# Binding a methionine-rich loop and strand of glutaconyl-CoA decarboxylase subunit gamma

The site on this clostridial protein, the gamma subunit of glutaconyl-CoA decarboxylase, poses a mixed chemical problem. Methionines and other nonpolar side chains lie among charged lysines and polar backbone groups. A binder must cover the greasy surface while replacing any hydrogen bonds to water that it displaces.

Target sequence: MSVAVNAPMAGKLISVDVKVGDAVKKGDPVATVEAMKMLIKVFAPSDGTVASIDAEPNTNVDPAKAIITLG

Starting antibody Fv: VH: QVQLKQSGPGLVQPSQSLSITCTVSGFSLSSYPFHWVRQSPGKGLEWLGVINYKGDTKYNTPFTSRLSINKDNSKSQVFFKMNSLQSNDTAIYYCARTSGVGGVYFDYWGQGTLVTVSA VL: DILLTQSPVILSVSPGERVSFSCRASQSIFMYLHWYQQRTNGSPRLLIKYASQLESGIPSRFSGSGSGTDFTLSINSVESEDIADYYCQQLGYKKITFGAGTKLELK

Predicted starting complex, target first:
Amino acid sequence: MSVAVNAPMAGKLISVDVKVGDAVKKGDPVATVEAMKMLIKVFAPSDGTVASIDAEPNTNVDPAKAIITLG
Amino acid sequence: QVQLKQSGPGLVQPSQSLSITCTVSGFSLSSYPFHWVRQSPGKGLEWLGVINYKGDTKYNTPFTSRLSINKDNSKSQVFFKMNSLQSNDTAIYYCARTSGVGGVYFDYWGQGTLVTVSA
Amino acid sequence: DILLTQSPVILSVSPGERVSFSCRASQSIFMYLHWYQQRTNGSPRLLIKYASQLESGIPSRFSGSGSGTDFTLSINSVESEDIADYYCQQLGYKKITFGAGTKLELK
């Protein structure tokens, strides 16, 4: 069952702080987004393994677009 | 050791400008975003705007035409200016810091500056 | 915009009682909710960050829970110094917003 990790708001993706294959737990920081002139951490919504990275740093993201897919 | 000290209270005439200086110590102003928040009986806590570590600003929509936030990193000072004050701008004005990377909460606040817009 | 609705407006309690403060978001904000205490004549003071993380220096009688849209701040045994206003806060798409607050008072 795949789980998308989306930005909590519209912004610019600064970094993805995990790699494909990494295990994560609910609440782990996995990416950084710049929004409203601030750096915001994005947290894993559930336990899982990083299956794919679906967005590139320095691109726009929003709550409708996955940054990371967990397997 | 982190401190945010605001310039003292102000009495402002209608249609005049408000200026408040927030002087910081215990950290580098160039490393943290800085915000202004006001508190009034009618609207409670109301976010006004932010200046980030690079000096870029974002203002809450109702204030865009009359609010200016600037800073001087070498003096450890953040400057708040708001024009065209009216009676409903009477409030306590706070400067506040969010934490560095990942910060979406205000970990330190100034003591507040009571601003009264006279009749 | 994301609306934060705090309830009740006033909580009246006796010392030693357990109390809970509610904050509800108009849409999911995941765990990105923070709680503040403001005593009379004081500035806001951060209590809880990211819904449930106790800030350093805050007494352990304070706790936070919830995610998504429903969030709770709890004091498991109220002390007289806890008499204050309590606010929740989040970062929305365009601005930072606060709830209207809940006043904690003694009976």

All structures here are computed, and each effect comes from comparing modelled interfaces rather than from measurement. Numbering is sequential along each chain, and antibody residues are labelled heavy or light. Every mutant is built on, and compared with, the current lead, which is initially the starting Fv.

## 1. Heavy position 56

Swapping heavy Asp56 to Asn reduces predicted binding. The aspartate in CDR-H2 rests against target Lys37, so removing its charge may cost a favorable attraction. The mutant's pose is uncertain, leaving this explanation tentative.

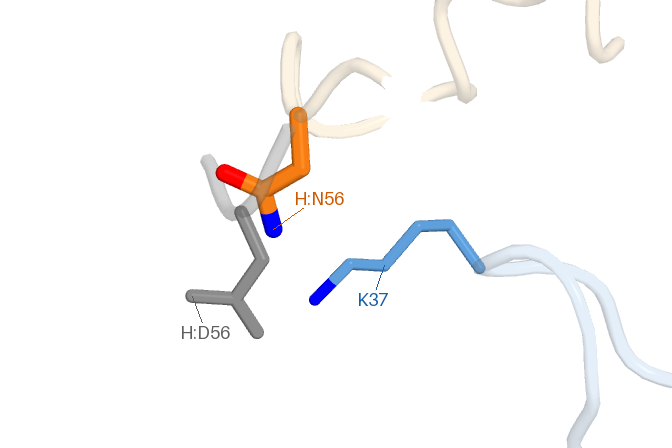
Heavy Asp56 to Asn beside target Lys37, with the old side chain gray, the new one orange and target residues blue. Only one of the repeated predictions is pictured each time, with dashes for its possible hydrogen bonds; the text goes by what most predictions agree on, which may be fewer bonds.

## 2. Heavy position 101

With heavy Val101 to Pro, predicted binding is essentially unchanged. The valine in CDR-H3 touches target Leu39, but the mutant cannot be placed reliably enough to tell whether proline does likewise. The current lead stays.

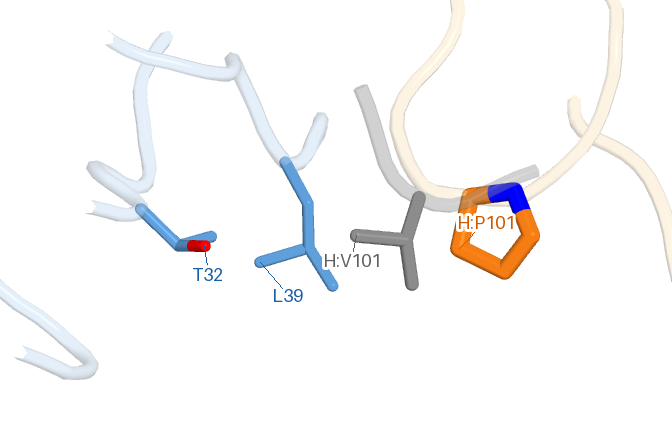
Heavy Val101 to Pro, with target Thr32 and Leu39.

## 3. Heavy positions 56 and 100

Heavy Asp56 to Glu and heavy Gly100 to Glu together have a positive predicted effect. Heavy Glu56 retains the negative charge and the contact with target Lys37, although it approaches the like-charged target Glu34. Heavy Gly100 only grazes target Leu39, and its replacement finds no stable partner. These contacts do not explain the gain. Both swaps are carried forward.

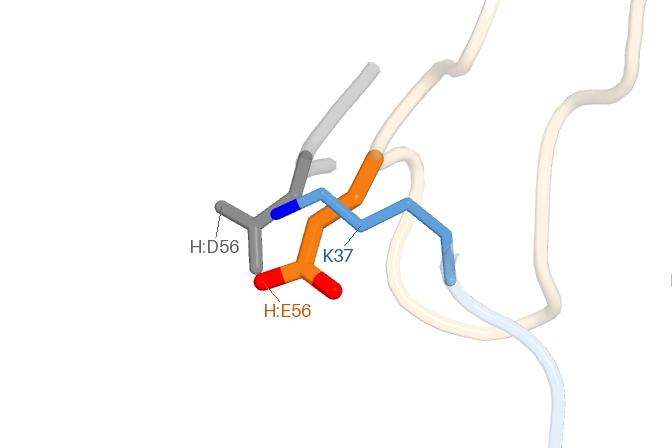
Heavy Asp56 to Glu, with target Lys37.

## 4. Heavy position 102

Heavy Gly102 to Lys is expected to hurt. The glycine's backbone hydrogen-bonds to that of target Leu39, and a side chain may disturb this close approach. The mutant's placement is too doubtful to confirm that.

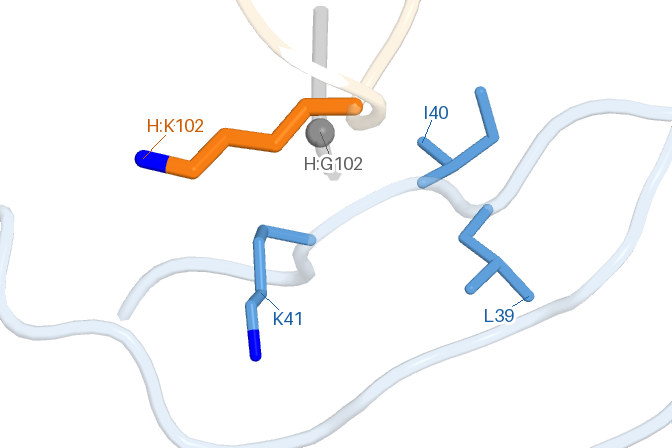
Heavy Gly102 to Lys, with target Leu39, Ile40 and Lys41.

## 5. Light position 32

Predicted affinity decreases sharply for light Tyr32 to Arg. The tyrosine in CDR-L1 lies against target Pro8 and Phe43 and hydrogen-bonds to the latter's backbone. A flexible, charged arginine is probably a poor substitute on these nonpolar rings, though no dependable pose emerges.

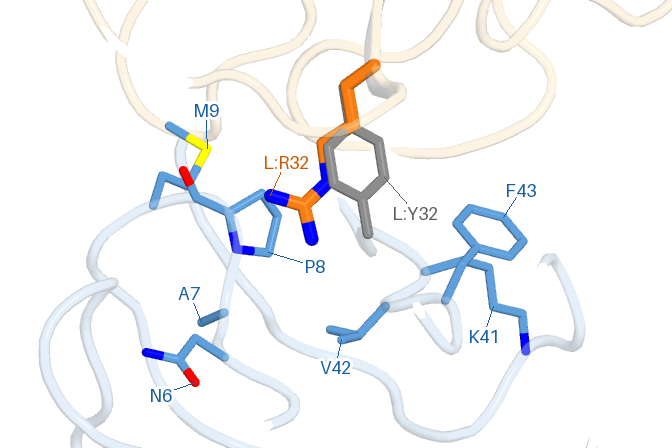
Light Tyr32 to Arg, laid onto the earlier design's pose, with target residues including Pro8, Lys41 and Phe43.

## 6. Heavy position 58 and light positions 30 and 91

Combining heavy Lys58 to Gln, light Phe30 to Tyr and light Leu91 to Phe reduces predicted binding. In the current lead, heavy Lys58 meets target Met36, light Phe30 meets target Pro8, and light Leu91 contacts target Met9, Met36 and Ile40. An aromatic ring might crowd that last cluster, but the pose is unresolved and the swaps' effects cannot be separated.

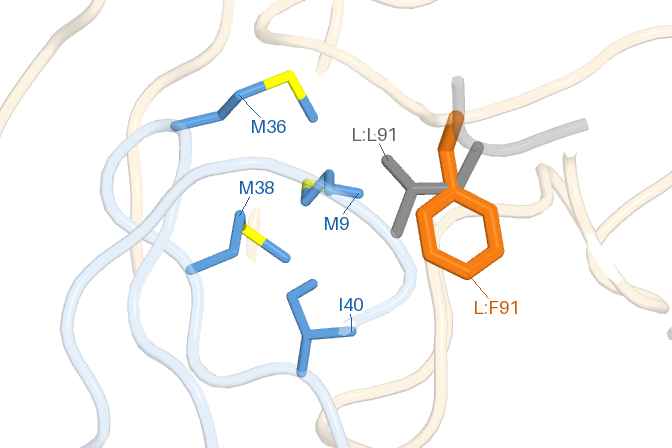
Light Leu91 to Phe, with target Met9, Met36, Met38 and Ile40.

## 7. Heavy positions 35, 50 and 102

The predicted effect of heavy His35 to Phe, Val50 to Trp and Gly102 to Trp is strongly negative. Heavy His35 and Val50 both touch target Met38, while heavy Gly102 bonds to the target backbone. Enlarging them all plausibly overfills the interface, although the model offers no trustworthy arrangement.

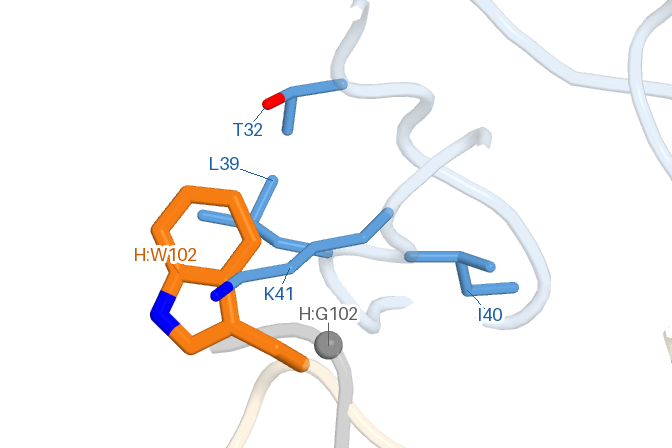
Heavy Gly102 to Trp, with target Thr32, Leu39, Ile40 and Lys41.

## 8. Heavy position 104

Heavy Val104 to Thr improves predicted binding. Threonine keeps valine's branched shape and its contact with target Ile40, while heavy Pro33 and light Leu91 gain contact with target Met38. The benefit may come from a subtle reseating of the interface, since no hydrogen bond to the target appears for the new hydroxyl. This mutant becomes the current lead.

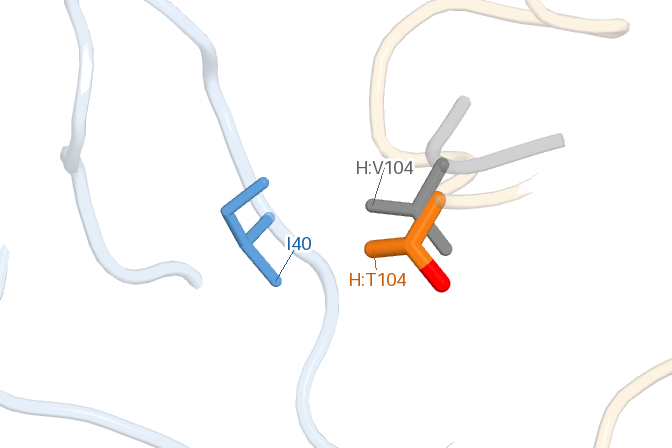
Heavy Val104 to Thr, with target Ile40.

## 9. Heavy position 58 and light positions 30 and 91

Predicted affinity increases with heavy Lys58 to Leu, light Phe30 to Gln and light Leu91 to Ile. Heavy Leu58 offers target Met36 an uncharged, nonpolar neighbor. Light Gln30 trades contacts with target Asn6, Pro8 and Pro63 for a hydrogen bond to the backbone of target Ala7. Light Ile91 keeps target Met9 and Met36 but releases Met38 and Ile40.

Elsewhere, heavy Tyr53 leaves target Leu39 and heavy Glu56 leaves target Lys37. Better-matched chemistry may outweigh the lost contacts, but no swap can be credited alone. All three are retained.

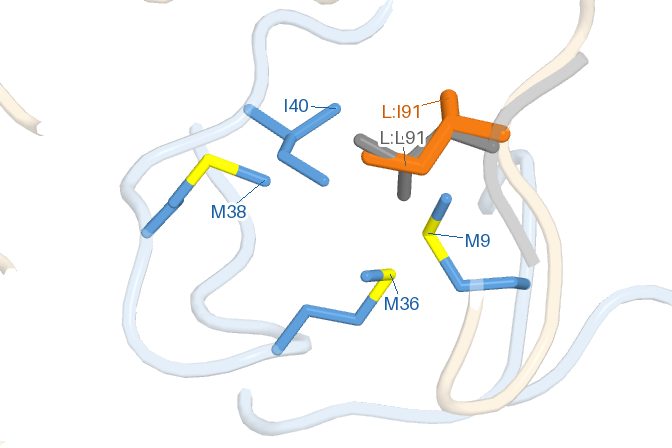
Light Leu91 to Ile, with target Met9, Met36, Met38 and Ile40.

## 10. Heavy position 102

On this background, heavy Gly102 to Lys greatly reduces predicted binding. The glycine now bonds to the backbone of target Lys41. Lysine preserves that bond and adds contacts with target Leu39 and Lys41, as heavy Val101 also gains Leu39. The contacts therefore do not account for the loss; backbone strain is one possibility.

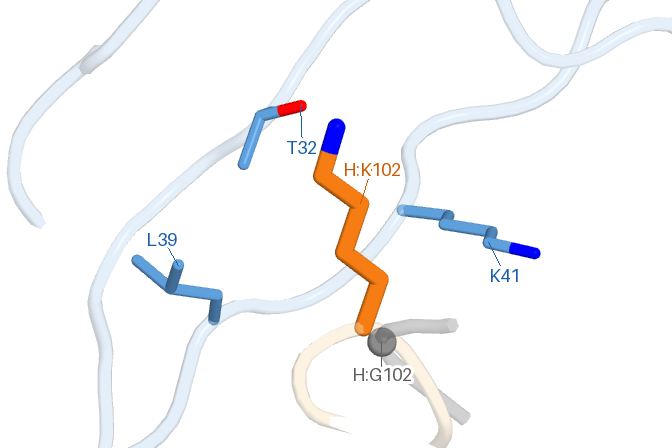
Heavy Gly102 to Lys, with target Thr32, Leu39 and Lys41.

## 11. Heavy positions 33 and 58 and light position 50

Together, heavy Pro33 to Arg, heavy Leu58 to Phe and light Tyr50 to Gly are expected to hurt considerably. Heavy Arg33 keeps target Met38 and hydrogen-bonds to the backbone of target Lys37 and Leu39. Heavy Phe58 keeps target Met36 and reaches Lys37, which heavy Glu56 also regains.

However, light Gly50 gives up target Phe43, heavy Trp47 loses target Met36, and heavy Gly102 loses its backbone bond. The new contacts apparently fail to compensate, though the responsible swap is unknown.

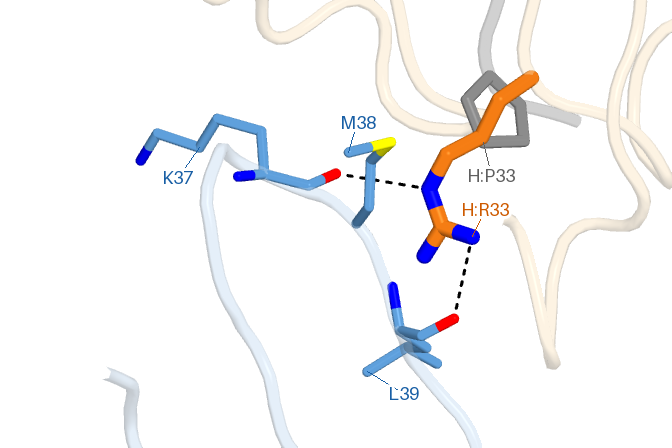
Heavy Pro33 to Arg, with target Lys37, Met38 and Leu39.

## 12. Light position 31

Light Met31 to Ile has a strongly negative predicted effect. Methionine lies against target Phe43, whereas isoleucine only brushes it. A long, unbranched side chain may adapt to this surface better than one branched near the backbone.

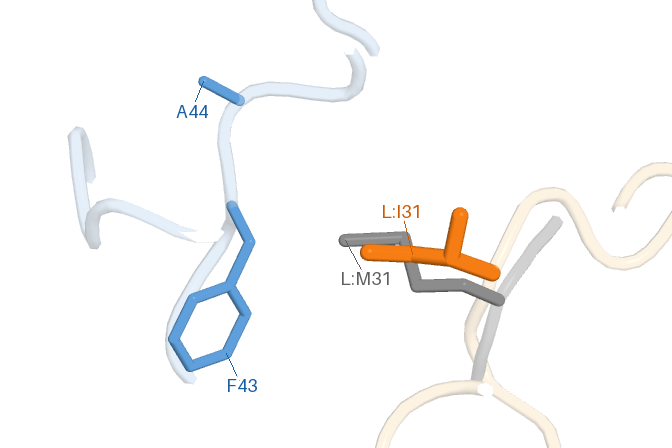
Light Met31 to Ile, with target Phe43 and Ala44.

## 13. Heavy position 102

For heavy Gly102 to Glu, predicted affinity decreases markedly. The backbone bond to target Lys41 disappears, leaving only a glancing contact despite the complementary charges. Since both lysine and glutamate fare poorly, the difficulty probably lies in having a side chain here at all.

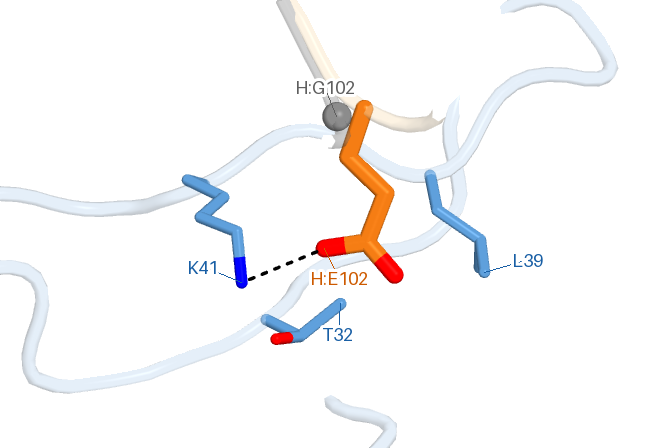
Heavy Gly102 to Glu, with target Thr32, Leu39 and Lys41.

## 14. Light position 93

Light Tyr93 to Glu is expected to help. The tyrosine in CDR-L3 scarcely reaches target Met9, while glutamate settles against target Ala10. No salt bridge to the target appears, so a better local fit may be responsible. The swap joins the current lead.

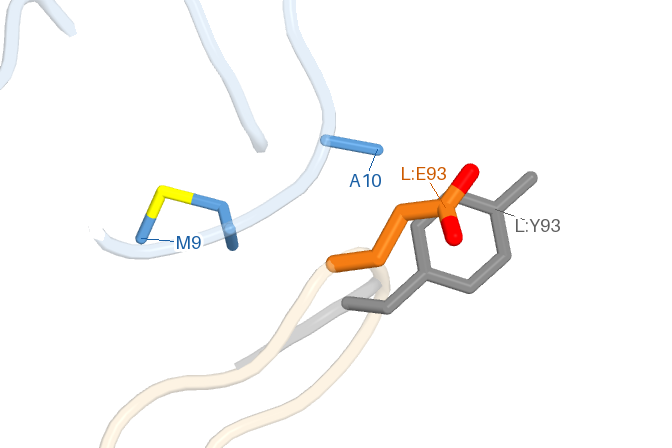
Light Tyr93 to Glu, with target Met9 and Ala10.

## 15. Heavy position 102 and light position 94

Predicted binding is reduced by heavy Gly102 to Lys paired with light Lys94 to Glu. Heavy Lys102 keeps the backbone bond, hydrogen-bonds to target Thr32, and touches Thr32, Leu39 and Lys41. Light residue 94 remains marginal to target Met36, while light Glu93 loses target Ala10. The result fits the earlier preference for glycine, although the light-chain swap may contribute.

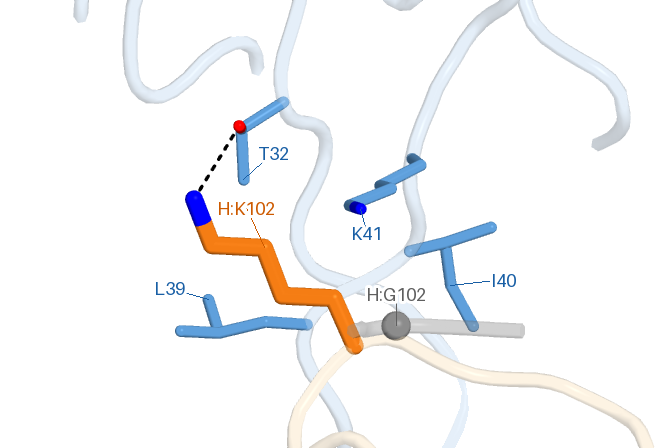
Heavy Gly102 to Lys, with target Thr32, Leu39, Ile40 and Lys41.

## 16. Light position 31

Applied to the current lead, light Met31 to Ile has a negative predicted effect. Here isoleucine preserves methionine's contacts with target Phe43 and Pro45, and light Lys94 gains target Met9, Ala10 and Met36. Yet heavy Gly102 loses its backbone bond and light Glu93 loses target Ala10. Branching may thus shift the wider fit even when local contact survives.

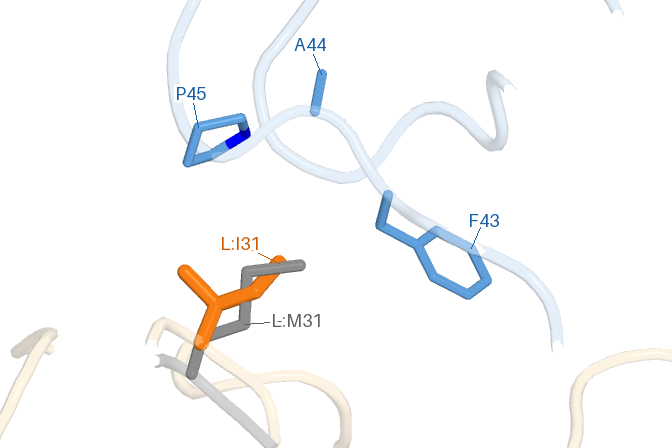
Light Met31 to Ile, with target Phe43, Ala44 and Pro45.

## 17. Heavy positions 57 and 58 and light position 32

Heavy Thr57 to Ile, heavy Leu58 to Gly and light Tyr32 to Phe jointly cause a large decrease in predicted affinity. Heavy residue 57 remains peripheral to target Lys37, and heavy Gly58 abandons target Met36. Light Phe32 still contacts target Pro8 and Phe43 but lacks the hydroxyl for the backbone hydrogen bond. Either loss could matter.

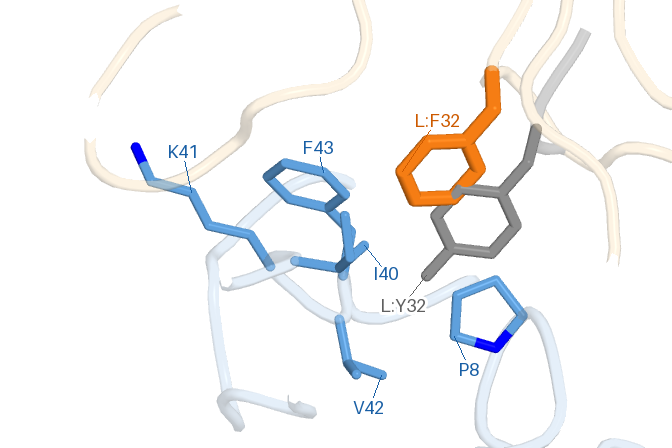
Light Tyr32 to Phe, with target residues including Pro8, Lys41 and Phe43.

## 18. Light position 32

With light Tyr32 to Ser, predicted binding is greatly reduced. Serine has a hydroxyl but lacks the ring that covers target Pro8 and Phe43 and carries that hydroxyl to the target backbone. Its pose is uncertain, but the position appears to suit tyrosine's combination of reach, shape and polarity.

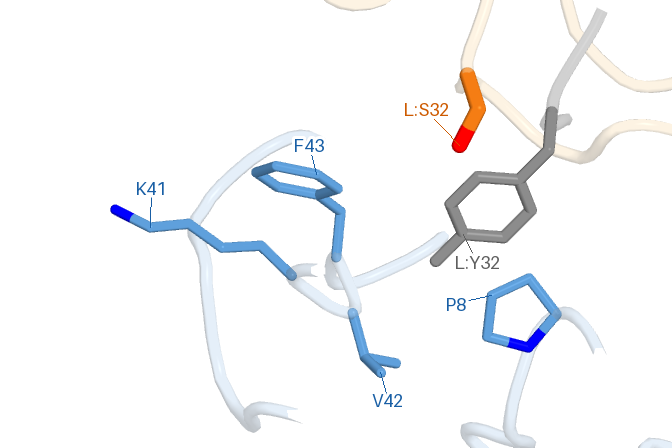
Light Tyr32 to Ser, with target Pro8, Lys41, Val42 and Phe43.

## What the predictions favor at this site

Mutant 14 is the best design overall, with a confidently modelled interface and much better predicted binding than the starting Fv. It carries heavy Glu56, Leu58, Glu100 and Thr104, and light Gln30, Ile91 and Glu93.

Final sequence: VH: QVQLKQSGPGLVQPSQSLSITCTVSGFSLSSYPFHWVRQSPGKGLEWLGVINYKGETLYNTPFTSRLSINKDNSKSQVFFKMNSLQSNDTAIYYCARTSEVGGTYFDYWGQGTLVTVSA VL: DILLTQSPVILSVSPGERVSFSCRASQSIQMYLHWYQQRTNGSPRLLIKYASQLESGIPSRFSGSGSGTDFTLSINSVESEDIADYYCQQIGEKKITFGAGTKLELK

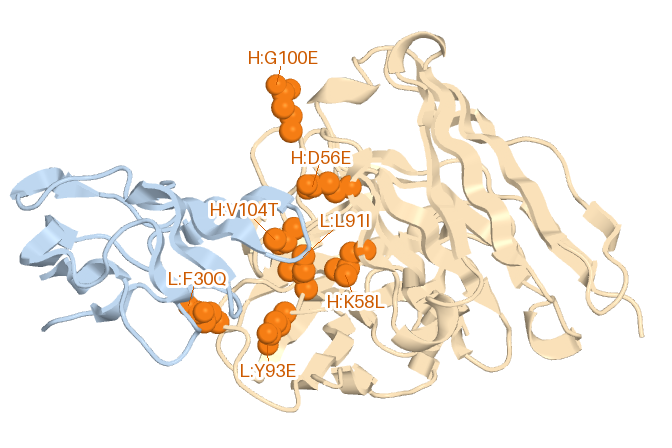
The final complex, with the target pale blue, the binder pale orange and side chains that differ from the start shown as orange spheres.

The predictions favor largely nonpolar cover for the target methionines. Heavy Trp47 and Leu58 and light Ile91 and Ile96 surround Met36, with light Ile91 also reaching Met9, while heavy Pro33, His35 and Val50 meet Met38. Target Phe43 is best served by light Tyr32, which also covers Pro8, and flexible light Met31, alongside light Tyr50. Heavy Thr104 suits target Ile40, and light Glu93 suits target Ala10.

Hydrogen bonds go to the target backbone: heavy Asn52 to Lys37, heavy Gly102 to Lys41, light Gln30 to Ala7 and light Tyr32 to Phe43. An acidic residue at heavy 56 is tentatively preferred.

The models argue against adding a side chain at heavy 102, replacing light Tyr32 or putting isoleucine at light 31. Combined swaps also caution against crowding target Met38 or uncovering Met36 and Phe43. At this site, additional contacts alone do not ensure better predicted binding.